A methionine in a loop of phosphoribosylglycinamide formyltransferase from Bacillota, followed directly by an arginine and an isoleucine, marked the site addressed by a 65-residue minibinder. Without any experimental measurement, all structures were computed and each effect was judged from the predicted interface.

Target sequence: MTQAKKRVAIFASGTGSNFQALADDDRLKEVMTISKLVCDKPGAPVVAKAQSRGIDCFVFSPKEYASKAEFEAAILEAIEPVDLIILAGYMRIVSPYLLEHYKGPMINLHPSLLPKYKGVDAIGQAYRAGDSEIGISVHYVNEELDSGQVIAQASLQHPRDESLEDLTQRIHDLEHELLPQVVYQLLTQA

Starting binder sequence: MTLDEATNEVMLALYIAFNDDPSLGVDLQSAERLSEDEGQFVVEDESGNLIRVKISLEIVREGRR

A model of the two together, with the target as the first chain:
């Protein structure tokens, strides 16, 4: 094996369960290095998860910048060249500045079967709608692509008597399976 | 448009504003849907206060005749 591992940046804002799933995946460790965790919340648990694994962090507070373009410029400087950006629980909406100045692929995980349930609380939207099939999507984030082309989806059957709390946990477990698989495929089949 | 759909649109609009408008002087911490017609956000101001922004929608006149 003579190829260098791919370099990956992960953006997250919260608990970092998907960050943890990516960082702890044994197959991914063979094909990628997580070069930076980017986090917009200085106290978020994901920061501690990255630090405990020896992964460099860029932590910032959006309100300390004059604009989204300014903190996105700081992000680009901090992450160094990477082969893939993964948005996994990142609360900020990516602006044209970041999309124009980062030339590689950028992907996001959204907890619905896109195009259904865009917006806030996609799991809750599906739950209140009474859907029996609920799932998740991994998609590209790219102004040049219509609506962020979907790469992969996964779903589960939601029985009518299942609580929102249990559904949410099962959806997160499904995320932890799908996202590492998609990342592995992207990094090894290009 | 149902109340659930209207609430989704209002919450999306506020989510974007809290993300994109630095003149609001707050930092978005969370967004939570409470019901088909209620939602909330938690934001942090420059003094470190956590502020709950609640929304509630209701139909005040039906469009049916």
């Amino acid at each position: 094996m003579t190829q260098a591992k791919k370099r990956v940046a992960i953006f997250a804002s919260g608990t970092g369960s998907n960050f943890q799933a990516l960082a702890d995946d044994d197959r991914l460790k063979e094909v990628m290095t997580i070069s930076k965790l980017v986090c917009d919340k200085p106290g978020a648990p994901v920061v501690a998860k990255a630090q405990s694994r020896g992964i460099d962090c860029f932590v910032f507070s959006p309100k300390e910048y004059a604009s989204k373009a300014e903190f996105e410029a700081a992000i680009l400087e901090a992450i160094e060249p990477v082969d893939l950006i993964i948005l996994a629980g990142y609360m900020r909406i990516v602006s044209p500045y970041l999309l124009e100045h980062y030339k590689g692929p950028m992907i996001n995980l959204h907890p619905s079967l896109l195009p259904k349930y865009k917006g806030v609380d996609a799991i809750g939207q599906a739950y209140r709608a009474g859907d029996s099939e609920i799932g998740i999507s991994v998609h590209y984030v790219n102004e040049e692509l219509d609506s962020g082309q979907v790469i992969a989806q996964a779903s589960l059957q939601h029985p009518r008597d299942e609580s929102l709390e249990d559904l949410t946990q099962r959806i997160h477990d499904l995320e932890h399976e799908l996202l590492p698989q998609v990342v592995y495929q992207l990094l090894t089949q290009a | 448009m149902t109340l659930d759909e209207a609430t989704n649109e209002v919450m999306l609009a506020l989510y974007i504003a809290f993300n994109d408008d630095p003149s609001l002087g707050v930092d978005l911490q969370s967004a939570e849907r409470l019901s088909e017609d209620e939602g909330q956000f938690v934001v942090e101001d420059e003094s470190g206060n956590l502020i709950r922004v609640k929304i509630s929608l209701e139909i005040v006149r039906e469009g049916r005749r």

In the starting model, Tyr15, Ile16 and Asn19 on the binder's first helix and Leu28 on its first strand gathered around target Met91, Arg92 and Ile93. Salt bridges joined binder Asp4 to target Arg128, Asp20 to Lys68, Asp27 to Lys41 and Arg92, and Glu44 to Lys63. Each variant was made from, and compared with, the best design up to that point, termed the parent.

When edited by p.Leu28His, the binder was predicted to bind the target less strongly. Leu28 had rested against target Met91 while its backbone hydrogen-bonded to Lys41 and Arg92. The variant could not be placed reliably, so a poor match between the polar imidazole and the methionine remained an inference. Leucine was retained.

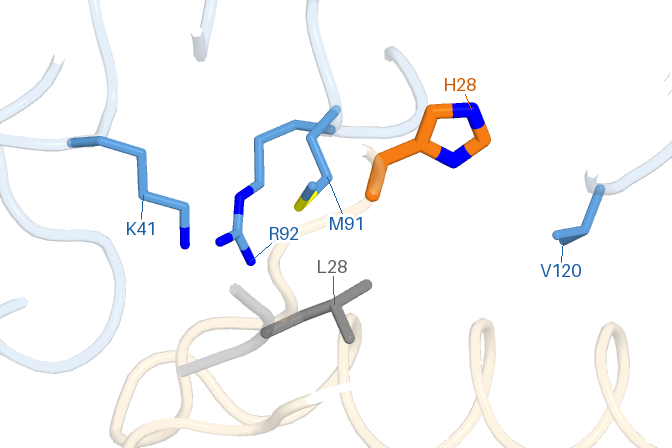
Binder p.Leu28His is overlaid on the parent's pose near target Lys41, Met91, Arg92 and Val120, with the old side chain gray, the new one orange and target residues blue. Dashes in these pictures mark polar contacts in a single prediction; the discussion ignores those that don't recur across predictions.

With p.Leu28Lys made, the binder was expected to bind worse. Again no dependable binding geometry emerged. Lysine would replace the hydrophobic partner of target Met91 with a positive charge near Lys41 and Arg92, and either effect could have contributed. The parent was unchanged.

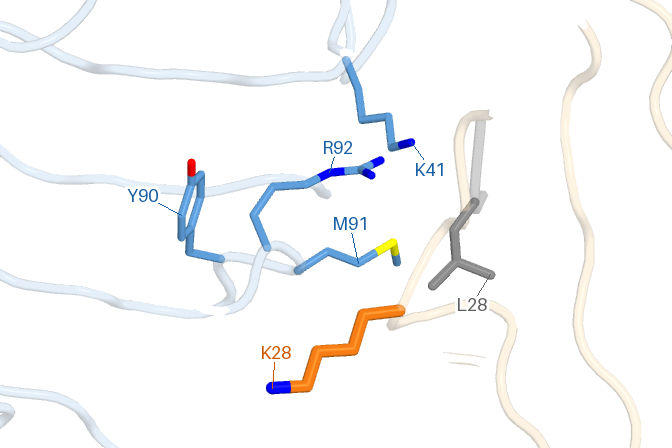
Binder p.Leu28Lys is overlaid on the parent's pose near target Lys41, Tyr90, Met91 and Arg92.

Following p.Asp20Asn, predicted binding was enhanced. This first-helix position exchanged a salt bridge with target Lys68 for a hydrogen bond. Elsewhere, binder Tyr15 gained contact with target Leu145, and the backbones of binder Asn19 and Gln29 bonded to target Lys68 and Lys41, respectively. Binder Asp27 lost its contacts with target Lys41 and Lys63, and binder Leu28 its bond to Lys41. The neutral amide may have let the interface settle more favorably, and this variant became the parent.

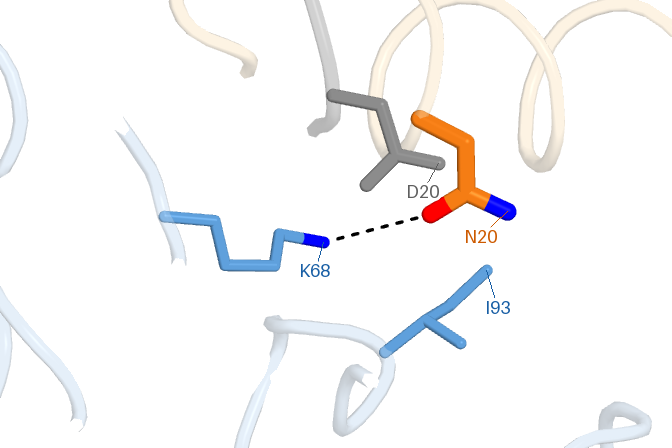
Binder p.Asp20Asn is shown with target Lys68 and Ile93.

Variant p.Ile16Tyr had lower computed affinity than the parent. Ile16, on the first helix, had only grazed target Ile93 and Leu145, whereas tyrosine lay against both and hydrogen-bonded to the Leu145 backbone. The backbone bond to target Lys41 moved from binder Gln29 back to Leu28. These richer contacts did not explain the decline, and the substitution was dropped.

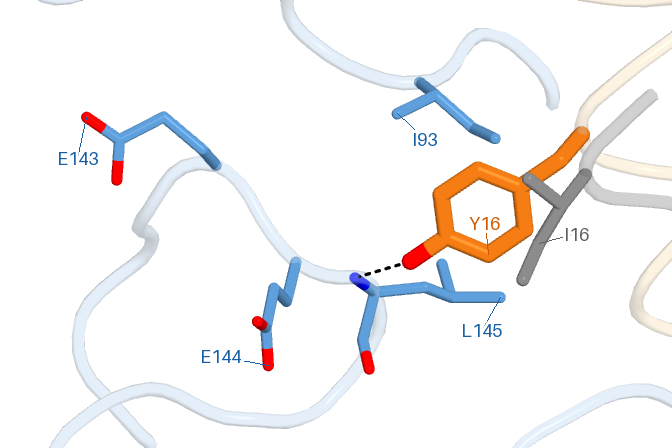
Binder p.Ile16Tyr is shown with target Ile93, Glu143, Glu144 and Leu145.

For the p.Asp27Trp variant, the modelled interface bound better. Asp27, on the first strand, had touched target Pro62 and paired with Arg92. Tryptophan gave up that salt bridge and lay across Pro62 and Lys63, while binder Gln29 lost a hydrogen bond to target Lys41. A proline ring and the hydrocarbon stem of a lysine offer a good surface for an indole, which probably outweighed the polar losses. Trp27 was carried forward.

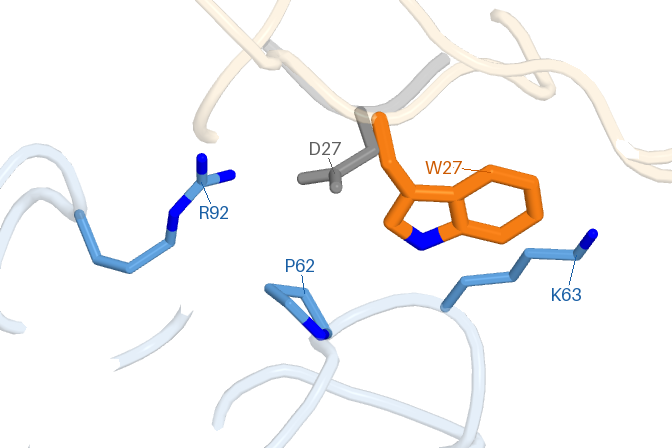
Binder p.Asp27Trp is shown with target Pro62, Lys63 and Arg92.

The affinity of p.Ile16Phe/p.Asn19Val was estimated to be far lower than the parent's. In the parent's first helix, Ile16 contacted target Ile93, while Asn19 nestled against Arg92 and Ile93 and hydrogen-bonded to Lys68 and the backbone of Met91 and Ile93. The variant had no reliable placement and was discarded. Valine cannot form side-chain hydrogen bonds, a plausible cause, but its effect was not separated from that of the phenylalanine.

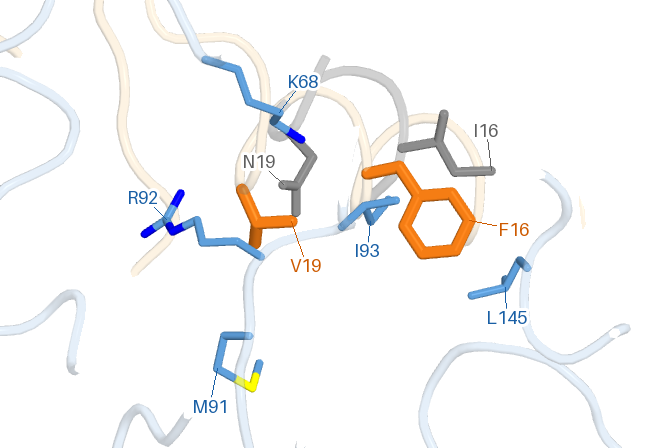
Binder p.Ile16Phe/p.Asn19Val is shown with target Lys68, Met91, Arg92, Ile93 and Leu145.

Edited by p.Arg33Leu, the binder was predicted to bind about as strongly as before. Arg33, on the first strand, had leaned on target Asp121, close to the like charge of Arg128. Leucine removed that charge and contacted target Val120, Asp121 and Gln125. Relieving the apparent repulsion brought no net advantage here, and the parent was kept.

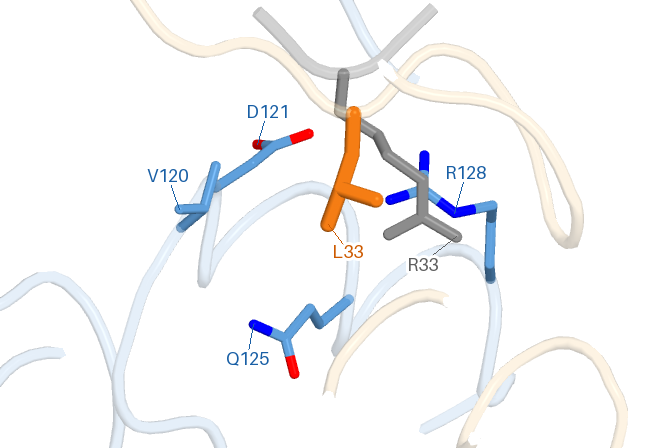
Binder p.Arg33Leu is shown with target Val120, Asp121, Gln125 and Arg128.

Once p.Gly48Lys was made, the binder was expected to bind worse. This third-strand position had only marginal contact with target Lys63 before and after, so the contacts offered no explanation. Repulsion between the lysines or loss of glycine's backbone freedom may have been responsible. Glycine stayed.

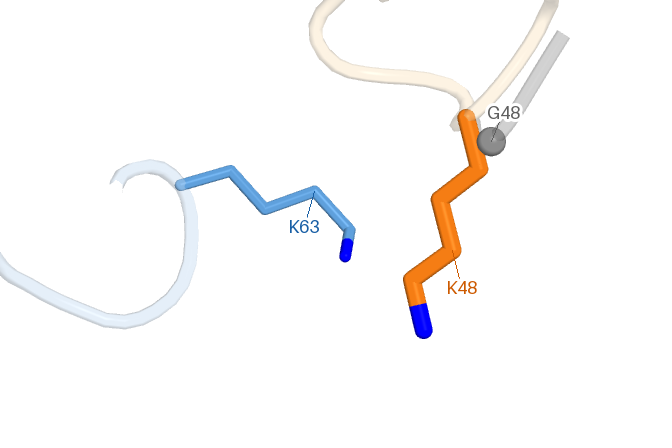
Binder p.Gly48Lys is shown with target Lys63.

Following p.Gln29Glu/p.Ser30Trp, computed binding was reduced. On the first strand, Glu29 kept the backbone hydrogen bond to target Lys41 and added packing against it, but formed no salt bridge. Ser30 had skimmed target Met91, and the much larger tryptophan only brushed Met91 and Lys41. The loss could not be assigned to either substitution, and neither was kept.

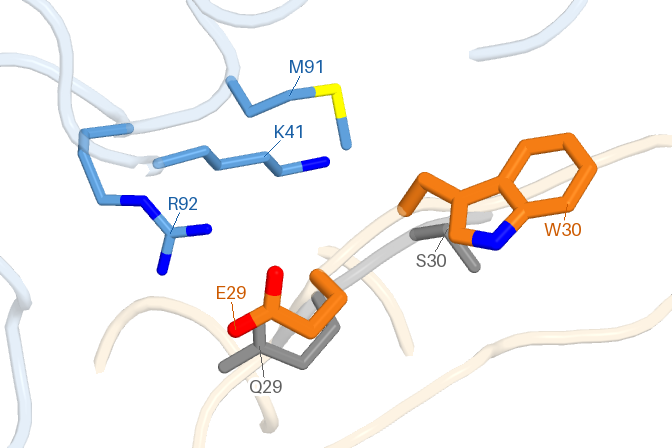
Binder p.Gln29Glu/p.Ser30Trp is shown with target Lys41, Met91 and Arg92.

Variant p.Asp4Asn/p.Glu44Trp had lower predicted affinity than the parent. On the first helix, the packing and salt bridge of Asp4 with target Arg128 gave way to a hydrogen bond. On the second strand, Trp44 still lay against target Lys63 but lacked the glutamate's salt bridge. Lost charge pairing was the likely cause, although the share of each position was unresolved. Both acids were retained.

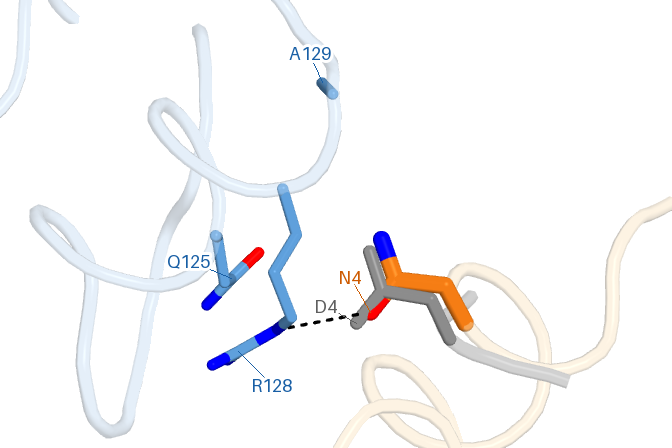
Binder p.Asp4Asn is shown with target Gln125, Arg128 and Ala129.

For the p.Asn19Ile variant, modelled binding was far worse. The binder could no longer be positioned with confidence. Isoleucine lacks the amide that had bonded to target Lys68 and the backbone of Met91 and Ile93, and would probably leave those polar groups without a partner. A change at position 19 alone thus sufficed for a large predicted loss, and the parent stood.

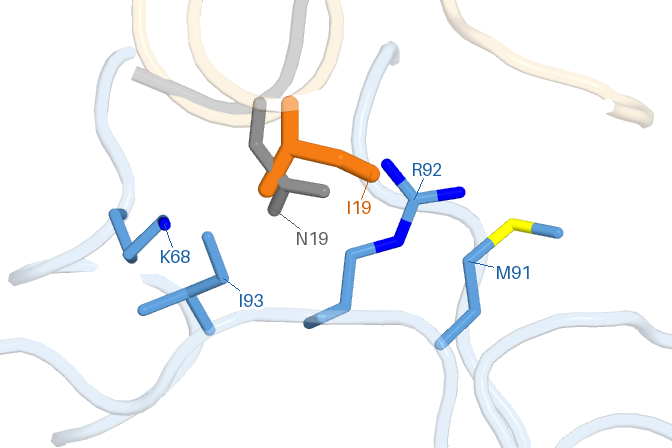
Binder p.Asn19Ile is shown with target Lys68, Met91, Arg92 and Ile93.

The affinity of p.Leu28His, now made in the parent carrying Asn20 and Trp27, was estimated to be far lower. This time the complex could be modelled: histidine preserved the backbone hydrogen bond to target Arg92 but lost the packing against Met91. That pointed to hydrophobic contact as the contribution of leucine, which again remained.

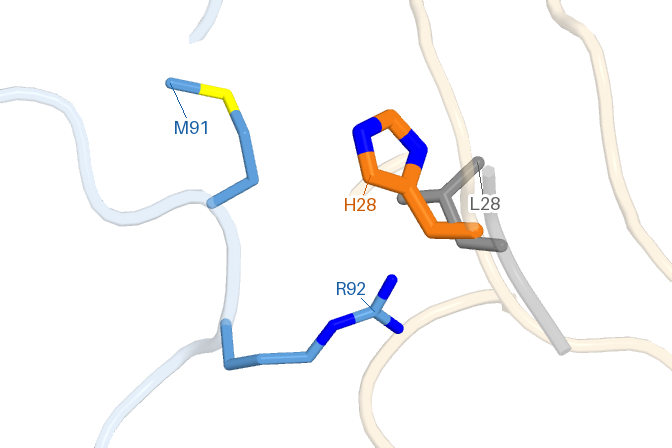
Binder p.Leu28His is shown with target Met91 and Arg92.

When edited by p.Asn19Tyr, the binder was predicted to bind much less strongly. No trustworthy arrangement of the complex was found. Tyrosine can hydrogen-bond, but its hydroxyl sits at the far end of a bulky ring and presumably could not reproduce the amide's close fit to the target backbone at Met91 and Ile93. Asn19 was kept.

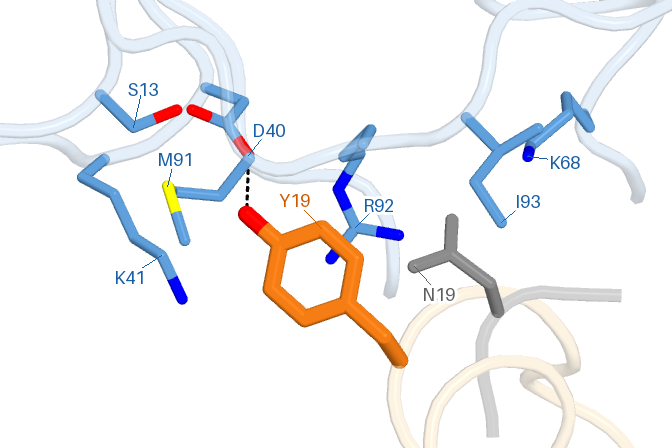
Binder p.Asn19Tyr is shown with target residues including Lys41, Lys68, Met91, Arg92 and Ile93.

With p.Pro22Phe/p.Arg33Val made, the binder was expected to bind better. Pro22, in a binder loop, had made no consistent contact, whereas phenylalanine settled among target Pro62, Ala66, Ser67, Lys68 and Phe71. Val33 maintained contact with target Asp121 without placing a positive charge beside Arg128, and binder Asn8 switched its hydrogen bond from target Gln125 to Arg128. The new aromatic packing was an attractive explanation, given the neutral result for leucine at position 33, but neither substitution was tested alone. Both entered the parent.

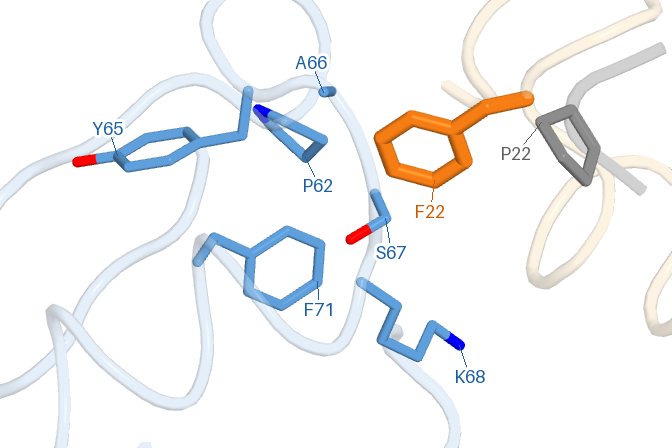
Binder p.Pro22Phe is shown with target Pro62, Tyr65, Ala66, Ser67, Lys68 and Phe71.

Following p.Glu36Ser, predicted binding was essentially unaltered. Both glutamate and serine at this loop position scarcely reached target Arg128, suggesting that the charge contributed little there. The substitution was not adopted.

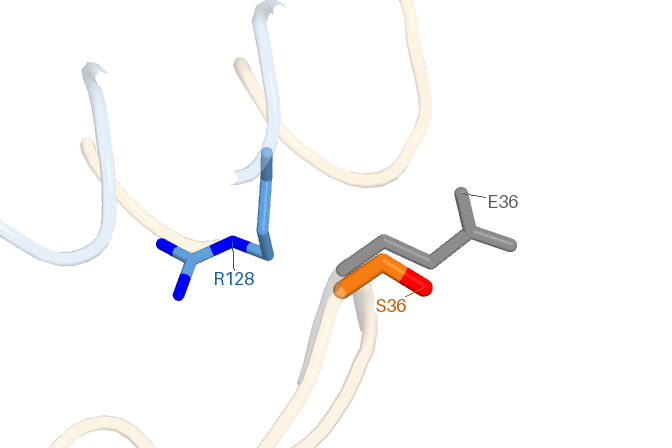
Binder p.Glu36Ser is shown with target Arg128.

Variant p.Trp27Asp, a reversion to the starting residue, had lower computed affinity than the parent. Aspartate still touched target Pro62 and Lys63 and restored the salt bridge to Arg92, but binder Phe22 lost contact with Pro62. This supported the inference that a broad aromatic face suited this position better than a charge pair, and Trp27 stayed.

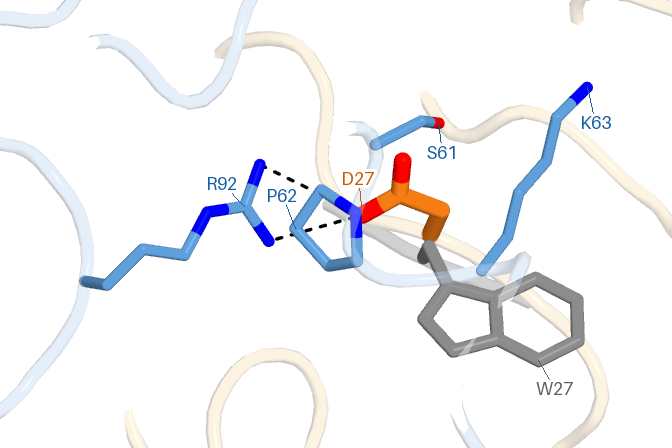
Binder p.Trp27Asp is shown with target Ser61, Pro62, Lys63 and Arg92.

For the p.Ser35Thr variant, the modelled interface bound much as before. Either residue at this first-strand position made only glancing contact with target Arg128, so the added methyl group apparently found nothing to engage. Serine was retained.

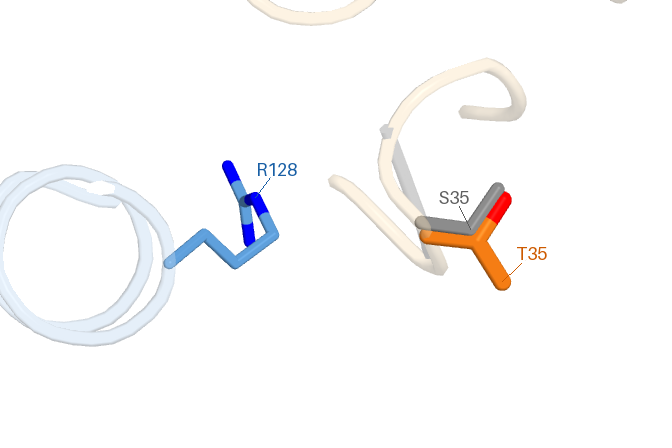
Binder p.Ser35Thr is shown with target Arg128.

The best design overall was p.Asp20Asn/p.Pro22Phe/p.Asp27Trp/p.Arg33Val. It was predicted to bind far better than the starting binder, and its interface was modelled with confidence.

Final binder sequence: MTLDEATNEVMLALYIAFNNDFSLGVWLQSAEVLSEDEGQFVVEDESGNLIRVKISLEIVREGRR

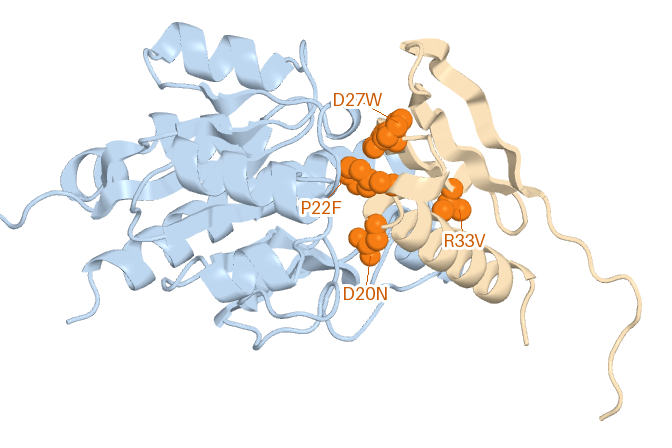
The final complex is shown with the target pale blue, the binder pale orange and the side chains that differ from the start as orange spheres.

Taken together, the predictions favored a binder anchored on the target loop from Met91 to Ile93. This called for a compact amide at binder position 19 to bond with the loop's backbone and Lys68, and a hydrophobic leucine at position 28 against Met91. Binder Tyr15, which was never varied, and Ile16 completed the packing around target Ile93. Beside this anchor, the favored design placed aromatic rings at positions 22 and 27, on the target surface around Pro62, Lys63 and Phe71, and a neutral amide at position 20, facing Lys68. It also kept acids at positions 4 and 44, opposite target Arg128 and Lys63. The evidence for those acids was joint, as was that for Phe22 and Val33. Binder position 33 accepted aliphatic residues, and positions 35 and 36 were indifferent to the changes tried.

The predictions weighed most heavily against hydrophobic or bulky replacements for binder Asn19 and against histidine at position 28. They also disfavored lysine at positions 28 and 48, tyrosine at 16, the combination of Glu29 and Trp30, and removal of the acids at 4 and 44 together.